# Stepwise changes to a minibinder for a Rhodobacterales exonuclease domain

The target was an exonuclease domain-containing protein from Rhodobacterales.

Target sequence: MIQPVFIDFEASSLSPVSWPIEAGLAWLDERKVVVESRLIRPRPEWPEDDWNPASEEVHGISRSDLDDAATADDVASWLWETVAGRQLVSDAPEFDQRWLDRLLDRSGPQIDDFDRVVWQAFSDCGEVKAGRLHRVYEKRMNRPIRHRAGDDAACLCHAWLAGVGK

Starting binder sequence: MTENTRRYRRKYNRFAEELEKLIKAYNEVEPGTDEFRLVVIALKQLAFAVQRAIKEILMIGFEDDEMERIHEELEALFDIAVSLIKAA

Co-folded model of the target and the binder:
Amino acid sequence: MIQPVFIDFEASSLSPVSWPIEAGLAWLDERKVVVESRLIRPRPEWPEDDWNPASEEVHGISRSDLDDAATADDVASWLWETVAGRQLVSDAPEFDQRWLDRLLDRSGPQIDDFDRVVWQAFSDCGEVKAGRLHRVYEKRMNRPIRHRAGDDAACLCHAWLAGVGK
Amino acid sequence: MTENTRRYRRKYNRFAEELEKLIKAYNEVEPGTDEFRLVVIALKQLAFAVQRAIKEILMIGFEDDEMERIHEELEALFDIAVSLIKAA
Repeated sequence: MIQPVFIDFEASSLSPVSWPIEAGLAWLDERKVVVESRLIRPRPEWPEDDWNPASEEVHGISRSDLDDAATADDVASWLWETVAGRQLVSDAPEFDQRWLDRLLDRSGPQIDDFDRVVWQAFSDCGEVKAGRLHRVYEKRMNRPIRHRAGDDAACLCHAWLAGVGK
Repeated sequence: MTENTRRYRRKYNRFAEELEKLIKAYNEVEPGTDEFRLVVIALKQLAFAVQRAIKEILMIGFEDDEMERIHEELEALFDIAVSLIKAA
């Protein structure tokens, strides 16, 4: 059964010219949450001076951590192959879409909003499945935010699994 | 006022309006009903949206005093939403 892939990025800043520094993917393999993530060695054309110390304080990734990371091309290939045409879902699609497109160096697949996806999936002909939605948002409330792409994507996937049930 | 400060002031205003509606519903809808459960779910959704806005401001940094004020106001909104969720 095809499942959504939850995606999250960390970035150099939130400026209009910001670039991705970490990509995280999470999805269900049957009933198991699988998480993969990669730090990203920036492309040479990405503006180095966009590195914002305030953003670094949040995600905890130093600029030098990226020196040994996989190249942006290798990370883009990994992401494309791993997603394998599944629906991308994020809790901040406006920002994550920008960083996805920059990583791919082209317009990527549309990233859908997490809230919209769960409300649509757990509604039947306009009737909201309140018990399933309760489990989704309860699960999110109980997991700490870690500000790292793999962990944050995994949080969304765990919440999704709680809504699916069983 | 910077472009970011205007954006996050607008976000705060929308969150504050939504919280006022949810507080009214929280007080008017009978506890233990599915309708009340949906109100609590909406409060949780709002709390996460507010928390994300707080993270975004911290990632930007305080560009001016107004942004720091918006951050403090968002923290207060978050605390109110969480207190209602816990009381449910």

All structures were predicted, and every binding outcome was computed from their interfaces rather than measured.

## 1. Gln51Asp and Arg52Lys

The first step, Gln51Asp with Arg52Lys in the binder's second helix, was computed to be unfavorable, so the starting design remained the parent sequence. Gln51 had rested against target Ile145, which the shorter, charged aspartate scarcely reached. Lys52 preserved the arginine's hydrogen bond to the backbone of target Asp91 but lost its packing against Asp91 and Ala92. Either loss could have been responsible.

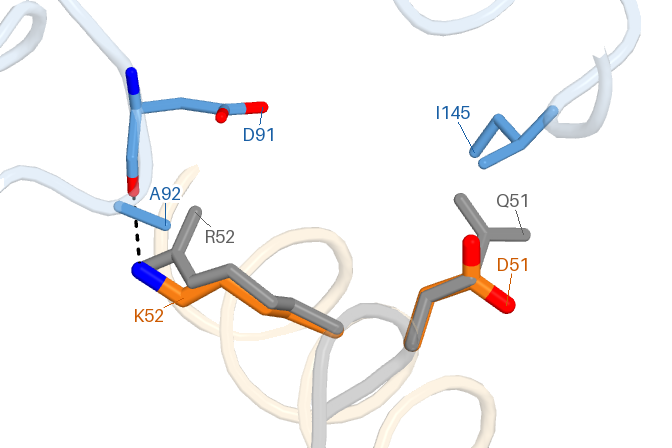
Gln51Asp and Arg52Lys beside target Asp91, Ala92 and Ile145, with old side chains gray, new ones orange and target residues blue. Dashes in these pictures mark polar contacts in a single prediction; the text goes by what most predictions agree on, which may be fewer bonds.

## 2. Arg37Ile and Ile41Val

Arg37Ile and Ile41Val, earlier in the same helix, were together expected to help, and both were carried forward. Ile37 met target Ala130 as the arginine had. Val41 stayed against target Leu133 and Tyr137, gave up Ala130 and His134, and reached Trp119. Binder Asp34, Leu38 and Gln45 also gained contacts with target Ala130, Trp119 and Asp115, respectively. Compact nonpolar side chains may have let the helix settle more comfortably on this largely hydrophobic patch, though neither change was tested alone.

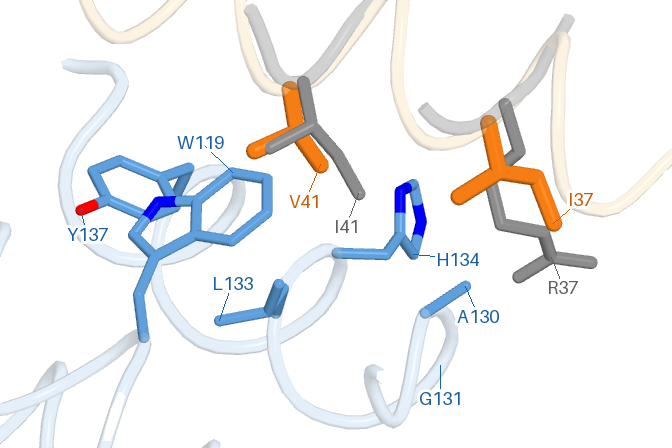
Arg37Ile and Ile41Val among target Trp119, Ala130, Leu133, His134 and Tyr137.

## 3. Arg52Lys and Phe78Arg

Pairing Arg52Lys with Phe78Arg was expected to hurt, and the pair was dropped. In this parent sequence, Arg52 formed a salt bridge with target Asp91 and lay against both it and Ala92; lysine retained only the hydrogen bond to the Asp91 backbone. Binder position 78, in the third helix, had no lasting contact with the target in either form. The losses at position 52 offered a plausible cause, but replacing phenylalanine with a charged residue might also have disturbed the binder's fold.

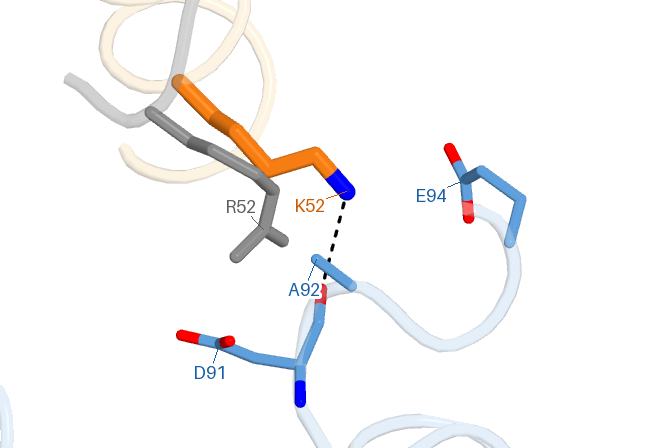
Arg52Lys near target Asp91, Ala92 and Glu94.

## 4. Phe48Asp and Lys55His

The second-helix changes Phe48Asp and Lys55His were computed to be strongly unfavorable and were not kept. Phe48 had covered target Tyr137, Arg140 and Met141, whereas aspartate offered only a salt bridge to Arg140. Lys55 had paired with target Glu10 and Asp152 and leaned on Val58; histidine, shorter and mostly uncharged, merely grazed target His147. Binder Arg52 also lost its salt bridge. The new ion pair apparently could not replace the combined loss of aromatic packing and charge pairing.

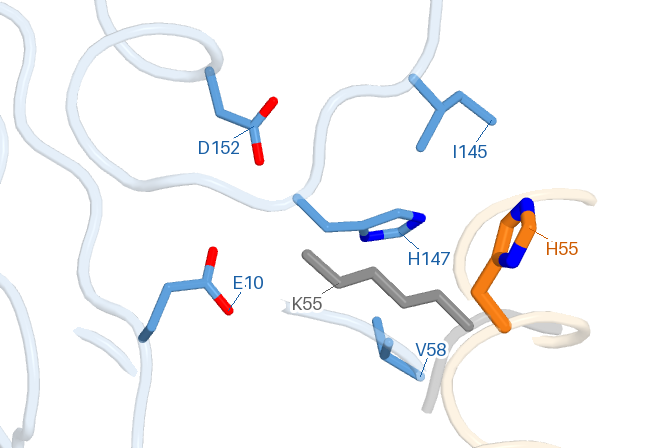
Lys55His with target Glu10, Val58, His147 and Asp152.

## 5. Glu56Gly and Leu58Phe

Glu56Gly with Leu58Phe was expected to hurt severely, leaving the parent sequence in place. Near the end of the second helix, Glu56 had lain against target Leu14, while Leu58 only brushed target Ala54 and Val58. The variant could not be placed reliably on the target, so its contacts could not be interpreted. Glycine may have destabilized the helix, or phenylalanine may have been too bulky for the site.

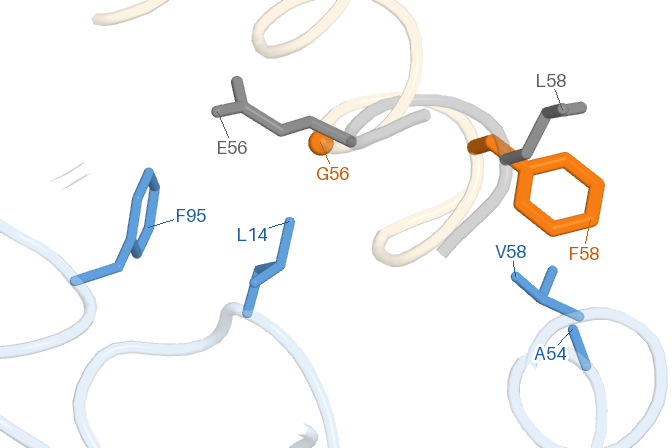
Glu56Gly and Leu58Phe with target Leu14, Ala54, Val58 and Phe95.

## 6. Lys44Asn and Ile60Ser

The combination of Lys44Asn and Ile60Ser, both in the second helix, was computed to be favorable and became the parent sequence. Asn44 kept the lysine's contact with target Tyr137 but not with Met141. Ser60 only skimmed target Leu14, Asn52 and Ala54, where isoleucine had packed against Leu14 and hydrogen-bonded through its backbone to Asn52. These local losses did not explain the improvement. A small shift of the binder may have contributed, since its Ile37 and Val41 gained target His134 and its Val82 reached Met141, although Leu38 and Val41 lost target Trp119.

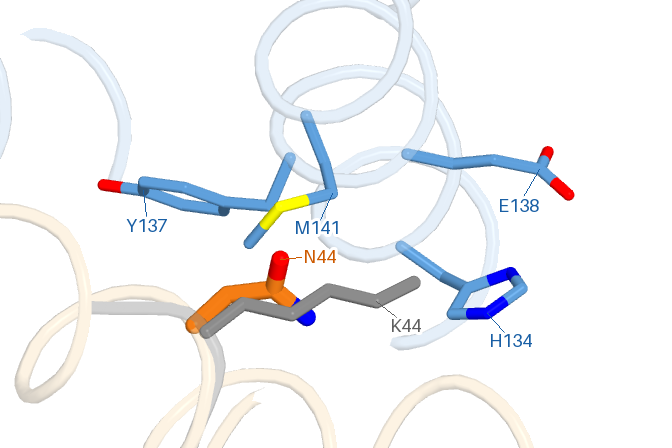
Lys44Asn facing target His134, Tyr137, Glu138 and Met141.

## 7. Lys55Ser and Glu56Asp

Shortening two neighbors through Lys55Ser and Glu56Asp was computed to be highly unfavorable, and neither change was retained. Serine lost the lysine's salt bridge to target Glu10 and its packing against Val58, keeping only a faint contact with His147. Asp56 still met target Leu14 but no longer Phe95. Hydrogen bonds from binder Gln45 to target Tyr137 and from the binder Met59 backbone to target Asn52 also disappeared. As in step 4, the result suggested a need for a long, positive side chain at position 55, though a second change was present each time.

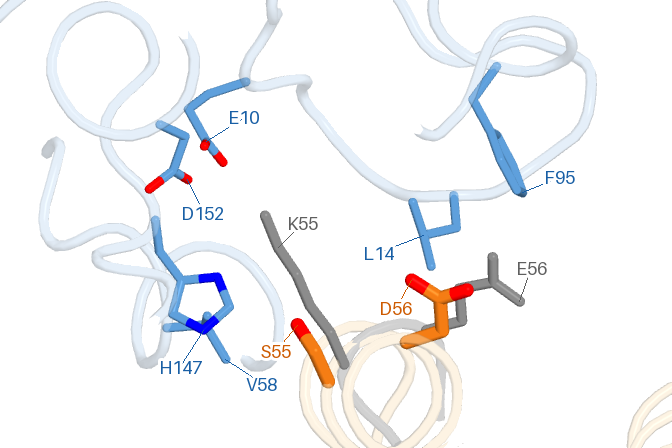
Lys55Ser and Glu56Asp beside target Glu10, Leu14, Val58, Phe95 and His147.

## 8. Asp34Met and Phe48Trp

Asp34Met and Phe48Trp were expected to hurt greatly and were discarded. Early in the second helix, Met34 simply reproduced the aspartate's contact with target Ala130. Trp48, however, held on to target Arg140 while losing Tyr137 and Met141, and binder Gln45 moved its hydrogen bond from target Tyr137 to Trp119. Aromatic character alone therefore seemed insufficient at position 48, where the larger indole probably could not sit as the phenyl ring had.

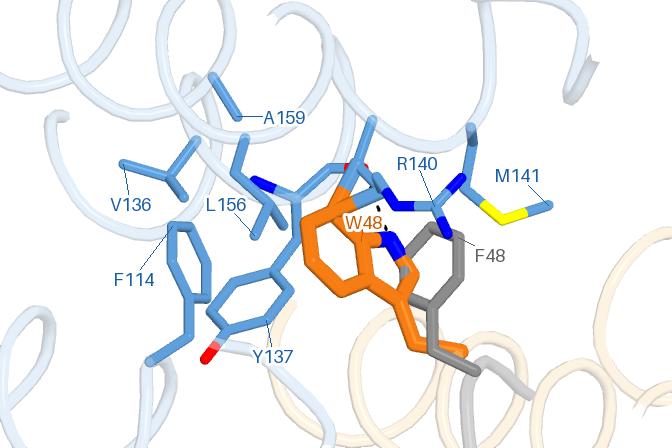
Phe48Trp among target Phe114, Val136, Tyr137, Arg140 and Met141.

## 9. Phe48Arg and Ser60Gln

A variant carrying Phe48Arg and Ser60Gln was computed to be unfavorable and went no further. Arg48 formed a salt bridge with target Asp91 and reached Ile145, but it left Tyr137 and Met141 and brought a positive charge close to target Arg140. Gln60 restored packing against target Leu14, and binder Arg52 gained a salt bridge to target Asp115. Once more, added ion pairs did not appear to compensate for removing the phenyl ring.

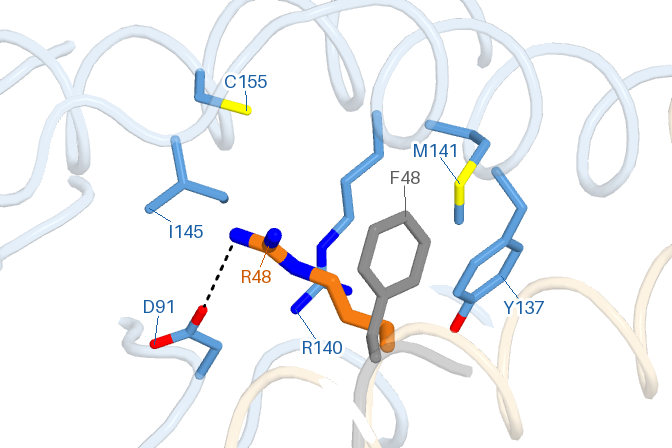
Phe48Arg with target Asp91, Tyr137, Arg140, Met141 and Ile145.

## 10. Asn27Asp and Asn44Tyr

Introducing Asn27Asp and Asn44Tyr was expected to help, and both entered the parent sequence. Binder position 27, in the first helix, made no persistent contact before or after. Where Asn44 had met only target Tyr137, tyrosine extended across Tyr137, Glu138 and Met141, although binder Val82 drew back from Met141. Broader coverage of this target helix by a flat ring was the likelier explanation, but an indirect effect of Asp27 could not be excluded.

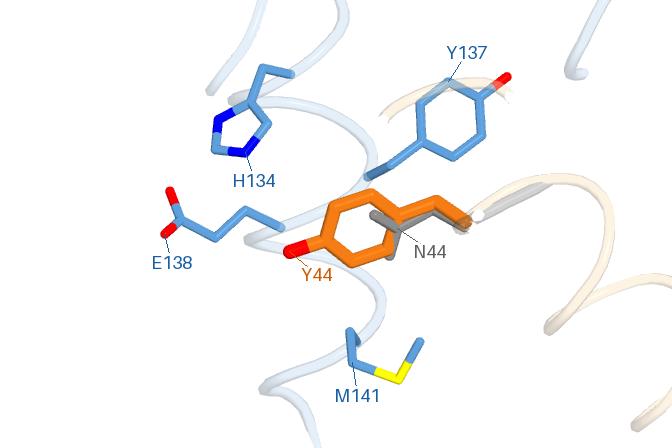
Asn44Tyr facing target His134, Tyr137, Glu138 and Met141.

## 11. Tyr12Ala and Ser60Ile

Tyr12Ala with Ser60Ile was computed to be roughly neutral, so the parent sequence stood. Neither residue at binder position 12, in the first helix, engaged the target steadily. Ile60 recovered its packing against target Leu14 and its backbone hydrogen bond to Asn52, with no evident benefit. Position 60 thus appeared tolerant, which cast doubt on serine as the source of the gain in step 6.

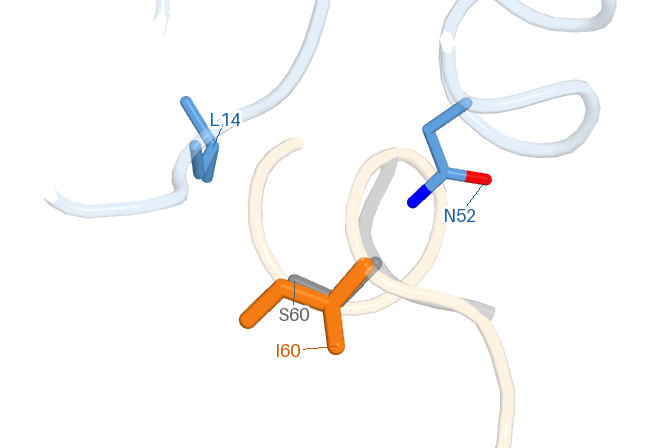
Ser60Ile next to target Leu14 and Asn52.

## 12. Arg52Lys and Ser83Lys

Together, Arg52Lys and Ser83Lys were expected neither to help nor to hurt appreciably, and they were not adopted. Binder position 83, in the third helix, stayed out of the interface. Lys52 kept contact with target Ala92 and lost the hydrogen bond to the Asp91 backbone, but it also avoided the arginine's close approach to target Arg140 and found a salt bridge with Glu94. This exchange, absent in steps 1 and 3, might explain why lysine was tolerated here.

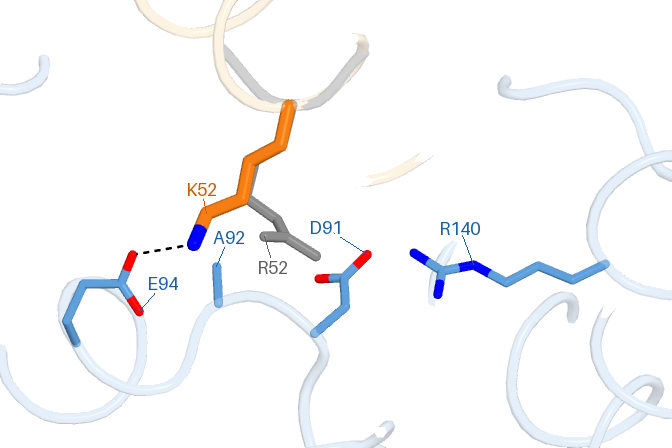
Arg52Lys among target Asp91, Ala92, Glu94 and Arg140.

## 13. Tyr44Ile and Ile85Met

Tyr44Ile and Ile85Met were computed to be very unfavorable and were set aside. Ile44 retained target Tyr137 and Met141 but not Glu138, while Met85, in the third helix, firmed up a marginal contact with Met141. Target Tyr137 also lost both its hydrogen bond with binder Gln45 and its packing with binder Phe48. The beta-branched isoleucine may have upset this cluster, or the longer methionine may have crowded it.

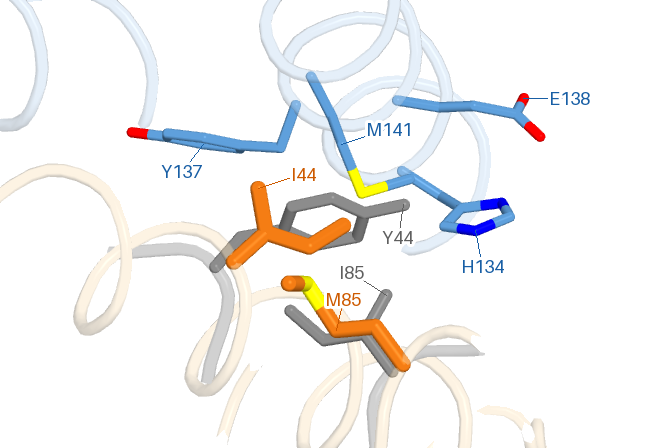
Tyr44Ile and Ile85Met beside target His134, Tyr137, Glu138 and Met141.

## 14. Ala47Tyr and Val82Asp

Ala47Tyr in the second helix and Val82Asp in the third were expected to make little difference, and the parent sequence was retained. Tyr47 settled against target Met141, which alanine had hardly reached, and binder Ile85 also closed on it. Asp82 remained at the fringe of that residue, as valine had. Extra packing around Met141 either added little or was offset by the new charge nearby.

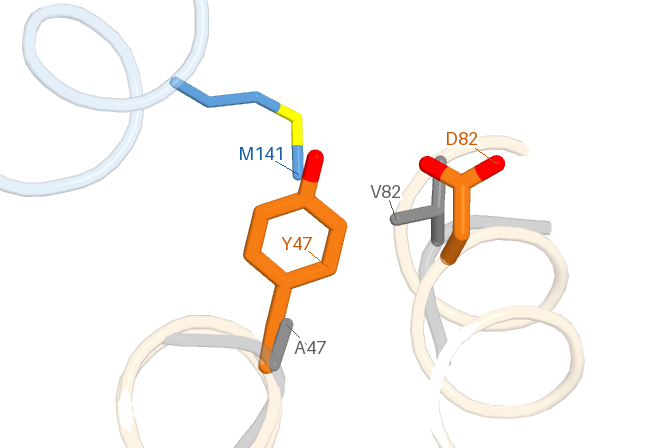
Ala47Tyr and Val82Asp around target Met141.

## 15. Phe48Met and Leu58Gly

The pair Phe48Met and Leu58Gly was expected to hurt and was not carried forward. Met48 preserved the contacts with target Tyr137, Arg140 and Met141. Gly58 lost a glancing contact with target Val58, and binder Lys55 lost its salt bridge to target Glu10. Flexible methionine may have filled the site less well than a rigid ring, or glycine may have loosened the helix near Lys55.

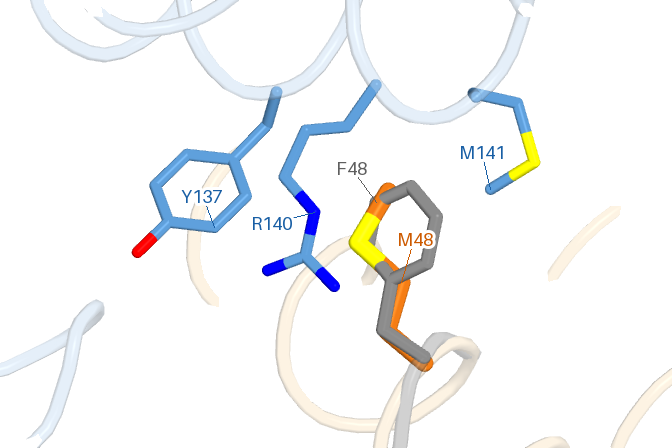
Phe48Met with target Tyr137, Arg140 and Met141.

## 16. Asp34Asn and Met59Gln

Asp34Asn and Met59Gln, at opposite ends of the second helix, were computed to be essentially neutral and were left out. Asn34 met target Ala130 as aspartate had. Gln59 matched the methionine's packing against target Leu14, Ser55 and Val58 and kept the backbone hydrogen bonds to Ser55, losing the one to Asn52. A polar side chain of similar length apparently sufficed, perhaps because part of this interaction ran through the main chain.

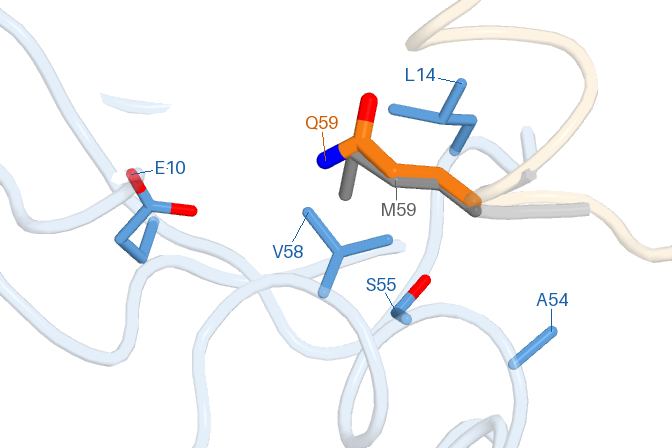
Met59Gln among target Glu10, Leu14, Ala54, Ser55 and Val58.

## 17. Ile37His and Tyr44Leu

Ile37His combined with Tyr44Leu was computed to be unfavorable, and the parent sequence was unchanged. His37 stayed against target Ala130 and replaced packing against His134 with a hydrogen bond. Leu44 kept target Tyr137 and Met141 but lost Glu138. Binder Val41 and Gln45 gained target Trp119, while Gln45 lost its hydrogen bond to Tyr137 and binder Leu38 left target Val128. The resemblance to step 13 suggested that aliphatic residues substituted poorly for Tyr44, although His37 may have shared the cost.

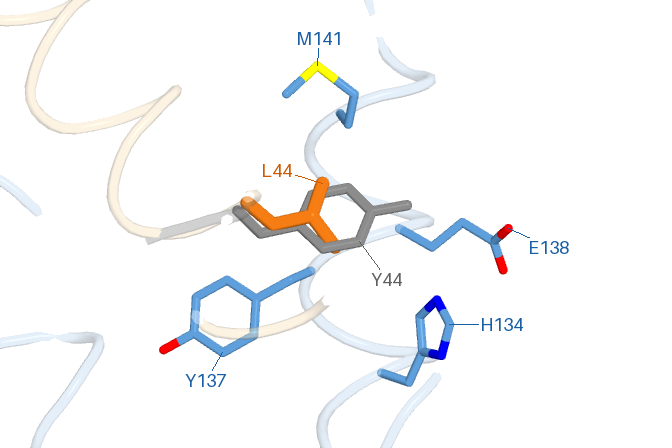
Tyr44Leu facing target His134, Tyr137, Glu138 and Met141.

## The resulting design and what the predictions favored

The best design was that of step 10, which differed from the start by Asn27Asp, Arg37Ile, Ile41Val, Lys44Tyr and Ile60Ser and was computed to be far more favorable.

Final binder sequence: MTENTRRYRRKYNRFAEELEKLIKAYDEVEPGTDEFILVVVALYQLAFAVQRAIKEILMSGFEDDEMERIHEELEALFDIAVSLIKAA

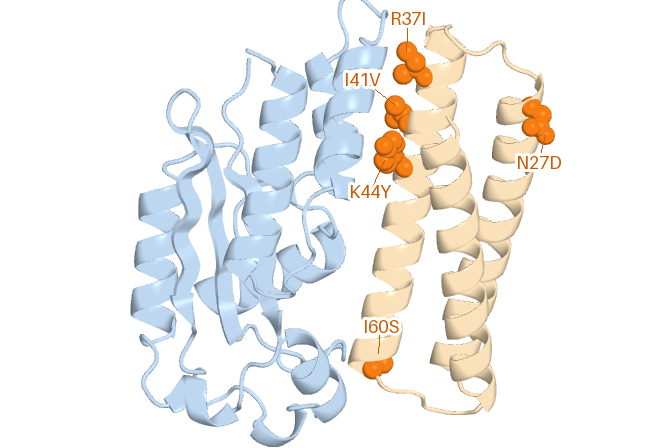
The final complex, with the target pale blue, the binder pale orange and side chains that differ from the start as orange spheres.

The binder's second helix carried the modelled interface, and because changes came in pairs, the preferences of its individual positions remained inferences. The predictions favored compact nonpolar residues, Ile37 and Val41, against target Ala130, Leu133, His134 and Tyr137. They favored tyrosine at position 44 and phenylalanine at 48 across the target helix from Tyr137 to Met141. Between them, binder Gln45 hydrogen-bonded to target Tyr137, and every variant seen to lose that bond fared worse.

Further along, the predictions favored lysine at position 55 opposite target Glu10, glutamate at 56 against target Leu14 and Phe95, and glutamine at 51 beside target Ile145. Arginine was the safer choice at 52, near target Asp91. Position 59 accepted methionine or glutamine, and position 60 serine or isoleucine. The designs to avoid, by these predictions, placed a charged or oversized residue at 48, an aliphatic one at 44, a shorter, uncharged one at 55, or glycine near the end of the binding helix.